The binder covered a largely helical patch on a Chitinibacteraceae chemotaxis response regulator protein-glutamate methylesterase, where exposed hydrophobic side chains lay beside positively charged ones.

The target sequence, possibly a single domain of the protein: MAVNLIEGRTARADDATPEGVVDVMLVEDSALIREALVDACAASGKVAFSAFAATAREAVDILRDRTFPLIIIDLELMEGTGFDVLTFLAQPEQEGRRPVRMVLTNHAFALYEKRARMLGVEYFFDKSLHFDEAVSTLEKEAARLAALGRTTH

The starting minibinder, 63 residues long: SEEELEELEEEIEEEFDAFEEAMEETKGEPEAEEVKDYYMDILDKLFDAYDDKVEQELAEEAQ

Predicted starting complex, target first:
């Protein structure tokens, strides 16, 4: 019935991210885009999409409780905007626990990119023009984070 | 109109330039956080106006 992100097993054996695999949070309201990203990253084995949110409120609620080495954020969401999530992450209270922030969006206007970078975004991609580049960058960053031992924070 | 979008874009660019200059001038000083908050508020309001105008232009083109 419910999507079971927690299978009721102990965290010791079955819930542990395999060594070298980086947890990624995805803030995206399109099931097709979520499936495309999961499929695109499956072969490398570098990335586990361990949290999903379709609204800014859901994303912020998750981020209050958990940390991630990397987050992918769409600017257009079911409710709220990706800028709301970026603004939350930019708060001083988040210092020391911020993910690497990647925006992947159909609304890749130049001024939106400048706004996102003002809020601390490291990567900004157009969904339609740069999807493959975004996937390549995600896997490169995941490898870097794994090498630093930052796989689940 | 496109003219209104261009005017808003110019205002936003001017405020980004002022923001960058102010952050460089206050780098490492106690008031840097207050300066950042000041410009973030201005830019948020300008982006609200810009977002509204972009939506208006897209709706007009879709007719």
């Amino acid at each position: 019935m419910a999507v079971n992100l927690i299978e009721g097993r102990t965290a010791r054996a079955d819930d542990a991210t395999p060594e070298g695999v980086v947890d990624v949070m995805l803030v995206e309201d399109s099931a097709l885009i979520r499936e495309a990203l999961v499929d695109a990253c499956a072969a490398s084995g570098k990335v586990a999409f361990s949290a999903f949110a379709a609204t800014a409120r859901e994303a912020v609620d998750i981020l209050r409780d958990r940390t991630f080495p990397l987050i992918i954020i769409d600017l257009e969401l079911m409710e709220g905007t990706g800028f709301d999530v970026l603004t939350f992450l930019a708060q001083p209270e988040q210092e020391g626990r911020r993910p690497v922030r990647m925006v992947l969006t159909n609304h890749a206007f130049a001024l939106y990119e400048k706004r996102a970078r003002m809020l601390g975004v490291e990567y900004f991609f157009d969904k339609s023009l740069h999807f493959d580049e975004a996937v390549s960058t995600l896997e490169k960053e995941a490898a870097r984070l794994a090498a630093l031992g930052r796989t689940t924070h | 109109s496109e003219e209104e979008l261009e005017e808003l874009e110019e205002e936003i660019e001017e405020e980004f330039d002022a923001f960058e200059e102010a952050m460089e001038e206050t780098k490492g000083e106690p008031e840097a956080e207050e300066v950042k908050d000041y410009y973030m508020d201005i830019l948020d309001k300008l982006f609200d106006a810009y977002d509204d105008k972009v939506e208006q232009e897209l709706a007009e083109e879709a007719q």

Every structure and binding outcome here came from computation, not measurement.

On the binder's first helix, Glu9, Ile12 and Glu13 gathered around target Leu111, Phe16 lay against target Lys114 and Met118, and Phe19 also met Met118. On the second, Met40 and Leu43 reached that same methionine, Phe47 and Tyr50 covered target Leu111 and Tyr112, and Asp44 and Asp51 formed salt bridges with target Arg115.

## Phe19Tyr

The Phe19Tyr variant was predicted to bind tighter than the starting design. Either ring rested against target Met118, so the contacts did not explain what the hydroxyl added. This variant became the current lead.

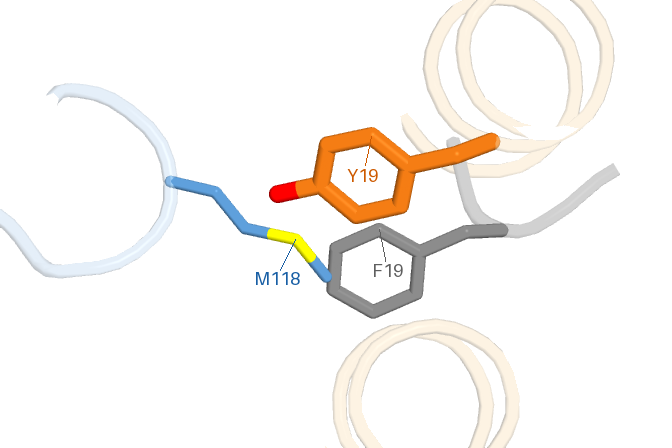
Phe19Tyr beside target Met118, with the old side chain in gray, the new one in orange and the target in blue. Throughout, dashed lines are the polar contacts of just the one model drawn; the text follows the consensus of the predictions, so the two can differ.

## Tyr39Phe

Carrying Tyr39Phe, the binder was essentially unchanged in predicted binding. This second-helix ring only grazed target Met118, with or without its hydroxyl, which suggested that the group contributed little. The current lead kept Tyr39.

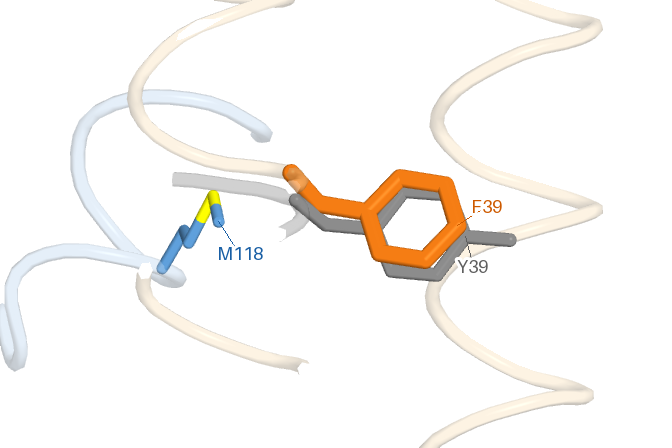
Tyr39Phe near target Met118.

## Lys36Phe

Lys36Phe left the modelled hold on the target far tighter. The lysine, on the second helix, had scarcely reached target Met118, whereas the phenylalanine lay against target Thr87, Ala90, Gln91 and Pro92. Covering that surface with a hydrophobic ring probably drove the gain. Elsewhere, binder Glu13 acquired a salt bridge to target Lys114, and binder Asp51 lost its bridge to target Arg115. The replacement was carried forward.

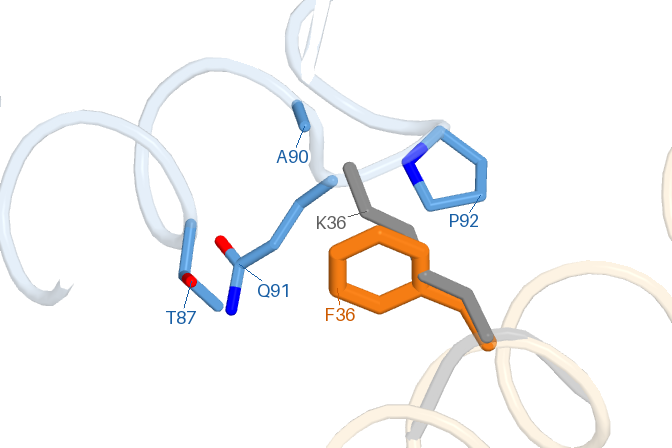
Lys36Phe with target Thr87, Ala90, Gln91 and Pro92, the old binder laid onto the new pose.

## Met40Val and Tyr50His

The form with Met40Val and Tyr50His performed better than the current lead in the predictions. On the second helix, position 40 exchanged target Thr87 and Leu119 for Met118, and position 50 moved from target Leu111 to the loop residue Phe109. Binder Phe36 also traded target Thr87 for Met118. The smaller side chains may have let the helix settle differently, but neither could be credited alone. Both were kept.

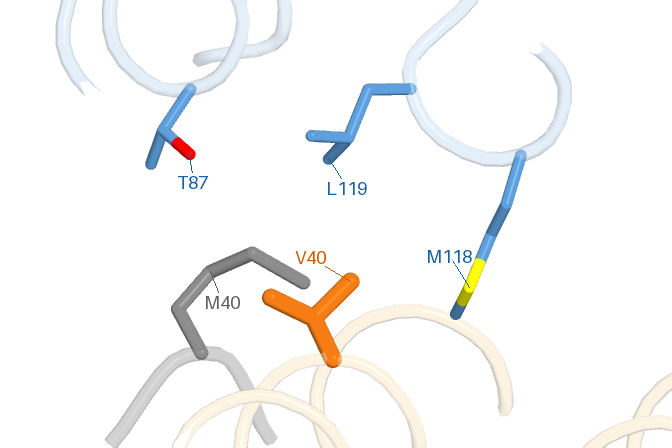
Met40Val with target Thr87, Met118 and Leu119.

## Asp44Asn

With Asp44Asn introduced, the computed verdict was weaker binding. The salt bridge to target Arg115 became a hydrogen bond from a neutral amide. Since the two side chains are nearly the same shape, the missing charge was the likely cause, and Asp44 stayed.

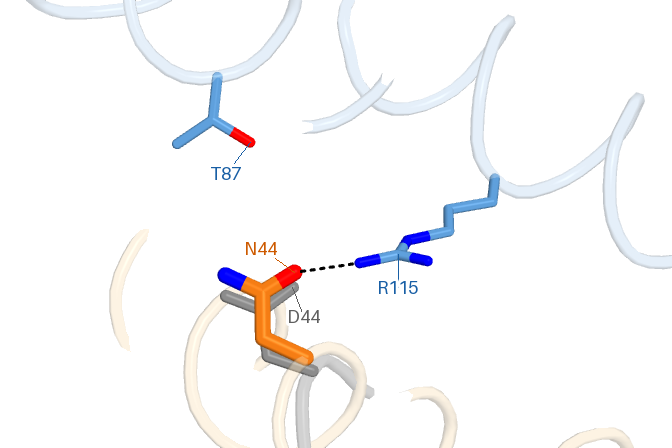
Asp44Asn with target Thr87 and Arg115.

## Asp44Tyr

The Asp44Tyr variant was predicted to bind far more weakly than the current lead. A bulky, uncharged ring replaced the partner of target Arg115, and the binder could no longer be placed reliably. Crowding may have compounded the loss of charge.

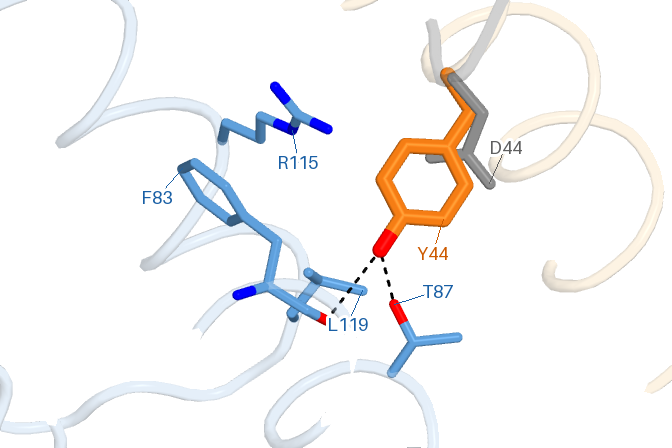
Asp44Tyr with target Phe83, Thr87, Arg115 and Leu119.

## Asp51Ala

Carrying Asp51Ala, the binder was severely impaired in predicted binding. The aspartate had leaned against target Tyr112 and hydrogen-bonded to it, while alanine made no lasting contact. That polar link on the second helix appeared to matter even without the earlier salt bridge, and Asp51 remained.

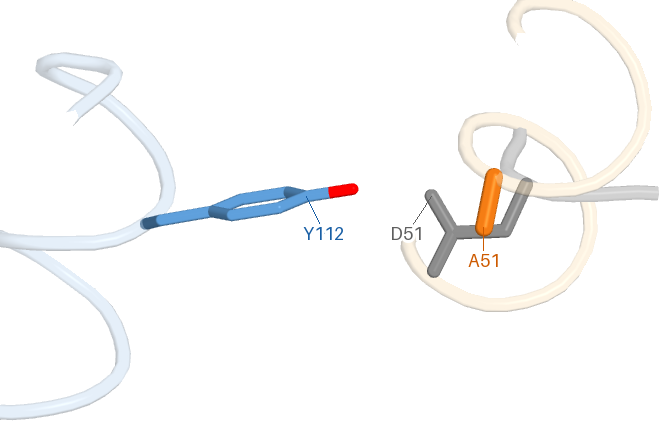
Asp51Ala beside target Tyr112.

## Tyr39Arg

Tyr39Arg loosened the modelled hold relative to the current lead. Arginine gave up the ring's faint contact with target Met118 and found no steady partner. Binder Phe36 also left Met118, and binder Glu9 and Glu13 left target Leu111, so the cost may have been indirect.

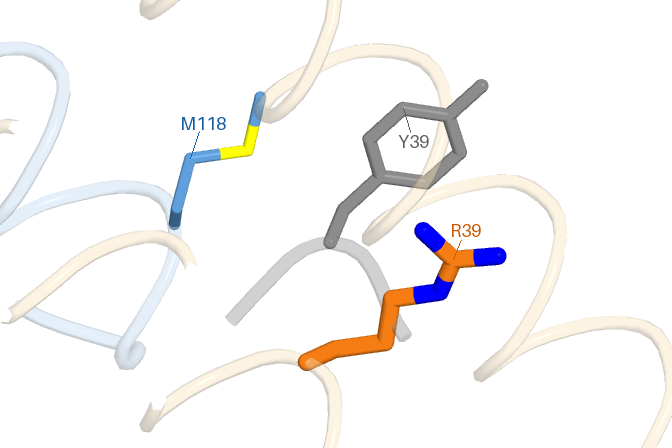
Tyr39Arg near target Met118.

## Glu13Ile

The Glu13Ile form performed on a par with the current lead in the predictions. Both side chains touched target Leu111 from the first helix, and binder Glu20 picked up a salt bridge to target Lys114. A more hydrophobic residue apparently offered no net advantage, and Glu13 was retained.

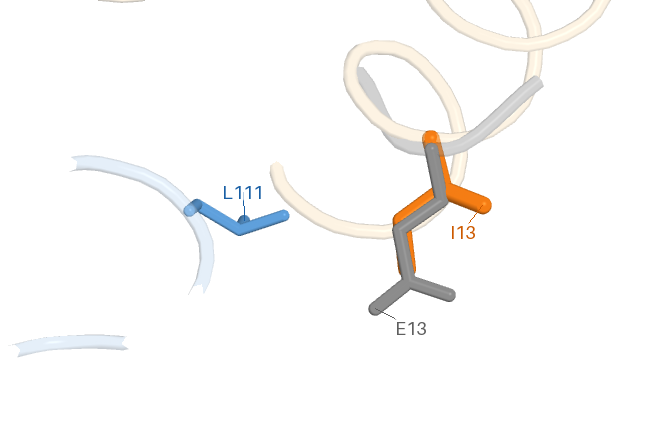
Glu13Ile beside target Leu111.

## Glu9Asp

For Glu9Asp, the computed verdict was a large loss of binding. Glutamate had spanned target Phe109 and Leu111, but aspartate, a methylene shorter, reached only Leu111. With the charge preserved, this pointed to side-chain length, although aspartate's poorer fit in helices could also have contributed.

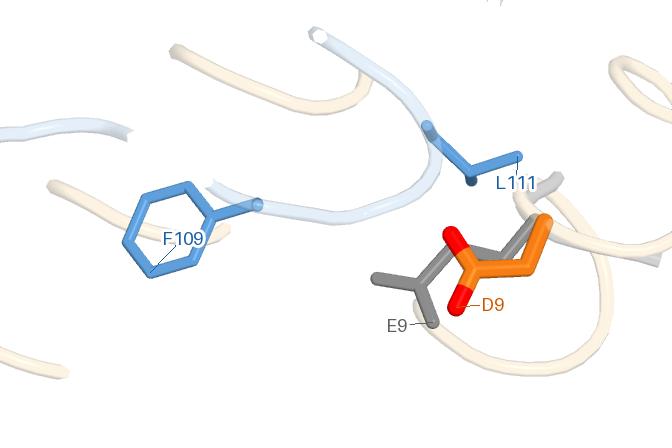
Glu9Asp with target Phe109 and Leu111.

## Asp37Leu and Glu55Ala

The variant combining Asp37Leu and Glu55Ala was predicted to bind about as well as the current lead. Neither second-helix acid had engaged the target consistently. Leu37 now touched target Pro92, while Ala55 stayed clear. The added contact brought no evident benefit, and neither replacement was kept.

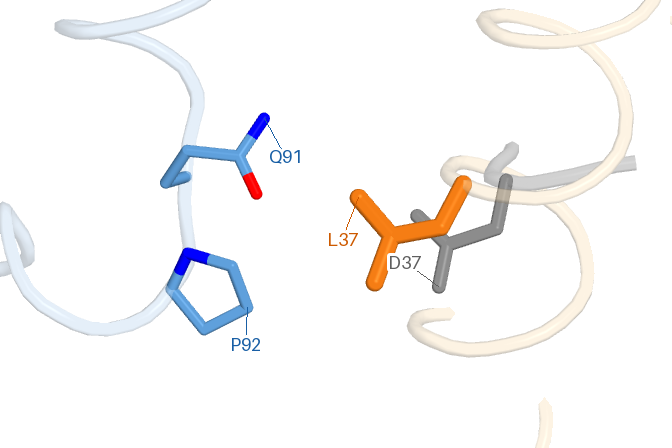
Asp37Leu with target Gln91 and Pro92.

## Tyr19Phe

Carrying Tyr19Phe, a return to the starting residue, the binder was greatly impaired in predicted binding. The ring now only brushed target Met118 and the pose shifted, taking binder Glu9 and Glu13 off target Leu111 and binder Phe36 off Met118. Both comparisons at this position thus favored tyrosine. Its hydroxyl may have helped seat the binder, though no hydrogen bond to the target accounted for it.

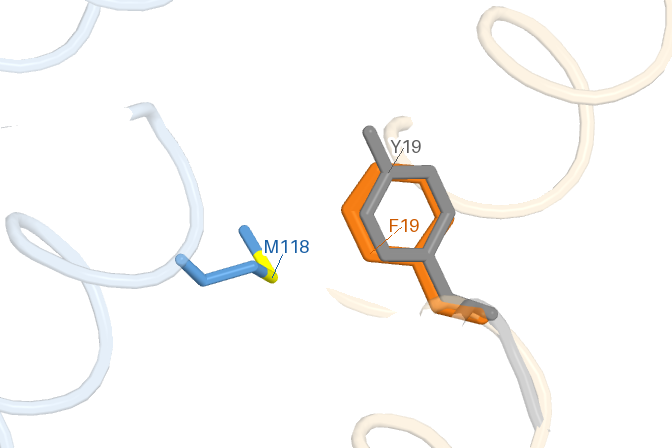
Tyr19Phe near target Met118, the old binder laid onto the new pose.

## Phe36Met

Phe36Met left the modelled hold far looser than the current lead's. The ring had bridged target Ala90 and Met118, whereas methionine only skimmed the latter. Like the original lysine, it was a flexible chain, which suggested that this spot needed the breadth and rigidity of a ring as well as hydrophobicity.

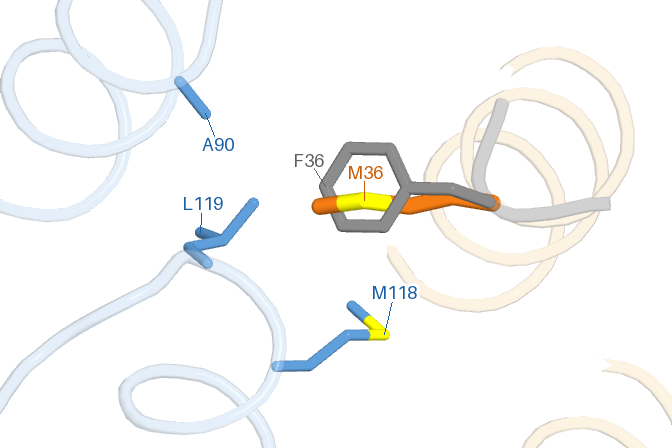
Phe36Met with target Ala90, Met118 and Leu119.

## Glu9Arg

The Glu9Arg form performed far worse than the current lead in the predictions. The binder adopted a different pose, with position 9 against target Met118 instead of Phe109 and Leu111. A positive charge may have been unwelcome near this basic stretch of the target, and length alone evidently did not suffice.

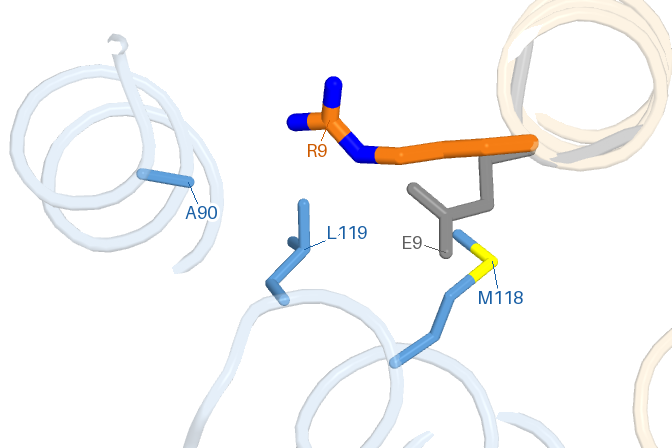
Glu9Arg with target Ala90, Met118 and Leu119, the old binder laid onto the new pose.

## Asp52Ala

With Asp52Ala introduced, the computed verdict was no appreciable change in binding. Unlike its neighbor Asp51, this binder residue had no stable contact with the target, and neither did the alanine, so there was presumably little to lose. The current lead stood.

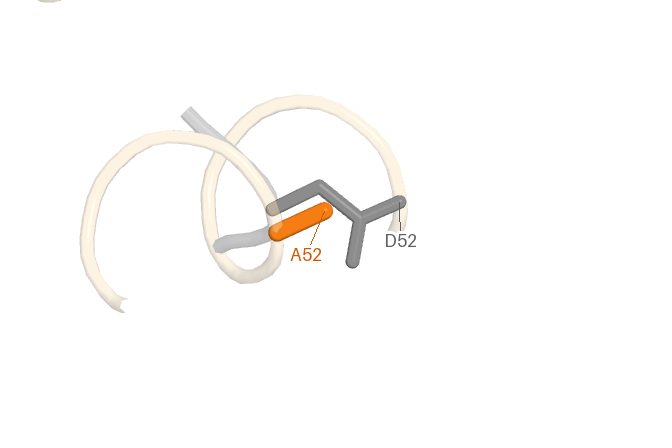
Asp52Ala, with no target residue close enough to be drawn.

## Phe16Tyr

The Phe16Tyr variant was predicted to bind much more weakly than the current lead. Phenylalanine had nestled among target Leu111, Lys114, Arg115 and Met118, but tyrosine retained only Met118 as the pose shifted. That cradle, partly lined by the hydrocarbon stems of the charged residues, probably had little room for a hydroxyl.

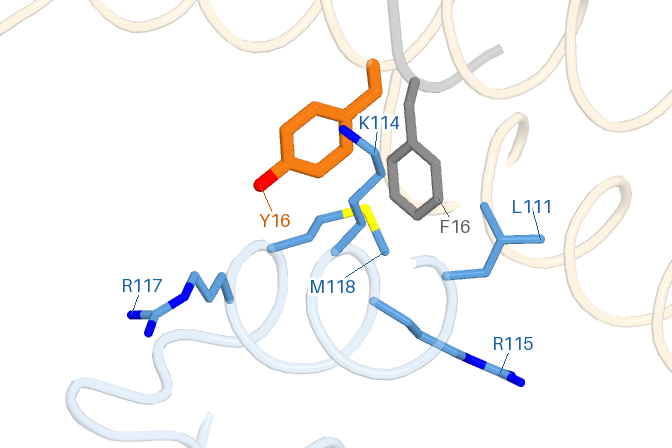
Phe16Tyr with target Leu111, Lys114, Arg115, Arg117 and Met118.

## Tyr39Leu and Phe47Tyr

Carrying Tyr39Leu and Phe47Tyr together, the binder was badly impaired in predicted binding, and no dependable pose emerged. Tyr39 had been marginal to the interface, whereas Phe47 had sat against target Leu111, Tyr112 and Arg115. A hydroxyl in that site was a plausible cause, but arginine at position 39 had also been costly, so the effects could not be separated. Neither was kept.

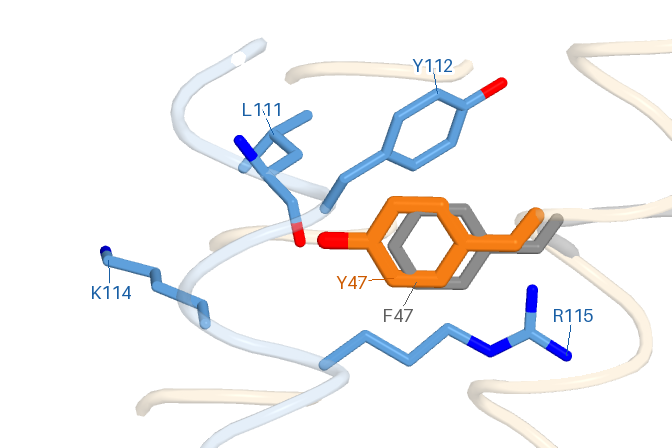
Phe47Tyr with target Leu111, Tyr112, Lys114 and Arg115, the variant laid onto the earlier design's pose.

## Val40Ser

Val40Ser left the modelled hold looser than the current lead's. Serine made hydrogen bonds to target Arg115, including through backbone, but gave up valine's nonpolar contact with target Met118. Such bonds must compete with water, and here they apparently did not repay the lost packing.

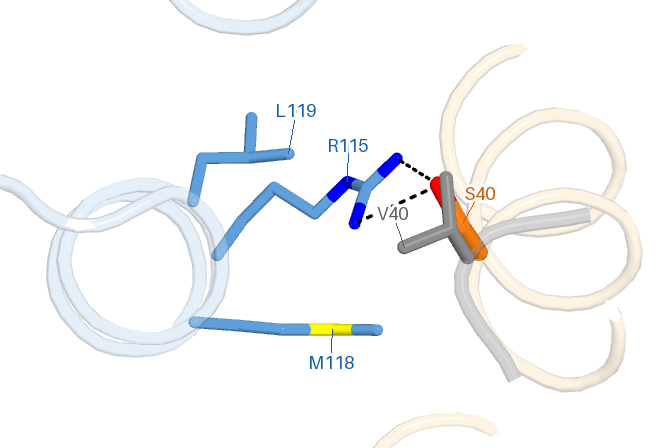
Val40Ser with target Arg115, Met118 and Leu119.

## The final design

The best design carried Phe19Tyr, Lys36Phe, Met40Val and Tyr50His. It was predicted to bind far better than the start, with a confidently modelled interface.

Its sequence: SEEELEELEEEIEEEFDAYEEAMEETKGEPEAEEVFDYYVDILDKLFDAHDDKVEQELAEEAQ

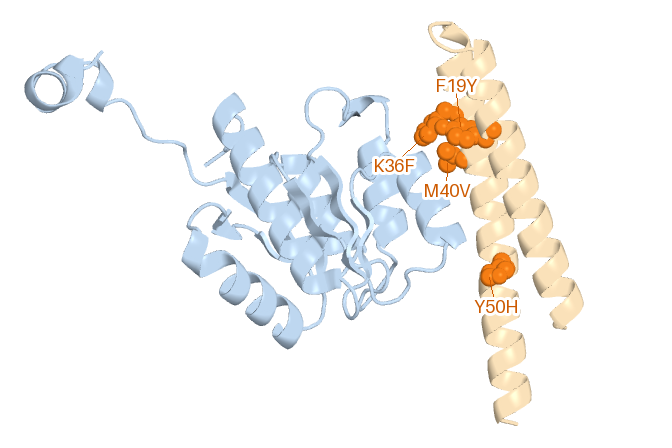
The whole final complex, with the target in pale blue, the binder in pale orange and the side chains that differ from the start as orange spheres.

## What this target wants

The predictions favored a binder that covered target Leu111 and Met118 with closely fitted side chains. On the binder, that meant phenylalanine at 16, tyrosine at 19 and phenylalanine at 36, the last reaching across to target Ala90. Position 40 did better with valine than with serine. Binder Phe47 and His50 extended the cover over target Tyr112 and Phe109, respectively, though neither was tested alone, while Ile12 and Leu43 supplied hydrophobic contacts that were never varied.

The predictions also favored specific acids on the binder: Asp44 for its charge opposite target Arg115, Asp51 for its hydrogen bond to target Tyr112, and Glu9 for its reach to target Phe109 and Leu111. They disfavored removing those acids, shortening Glu9, adding a hydroxyl at 16 or dropping it at 19, and putting a flexible chain at 36 or arginine at 39. The replacements tried at binder positions 13, 37, 52 and 55 were tolerated, but brought no predicted gain.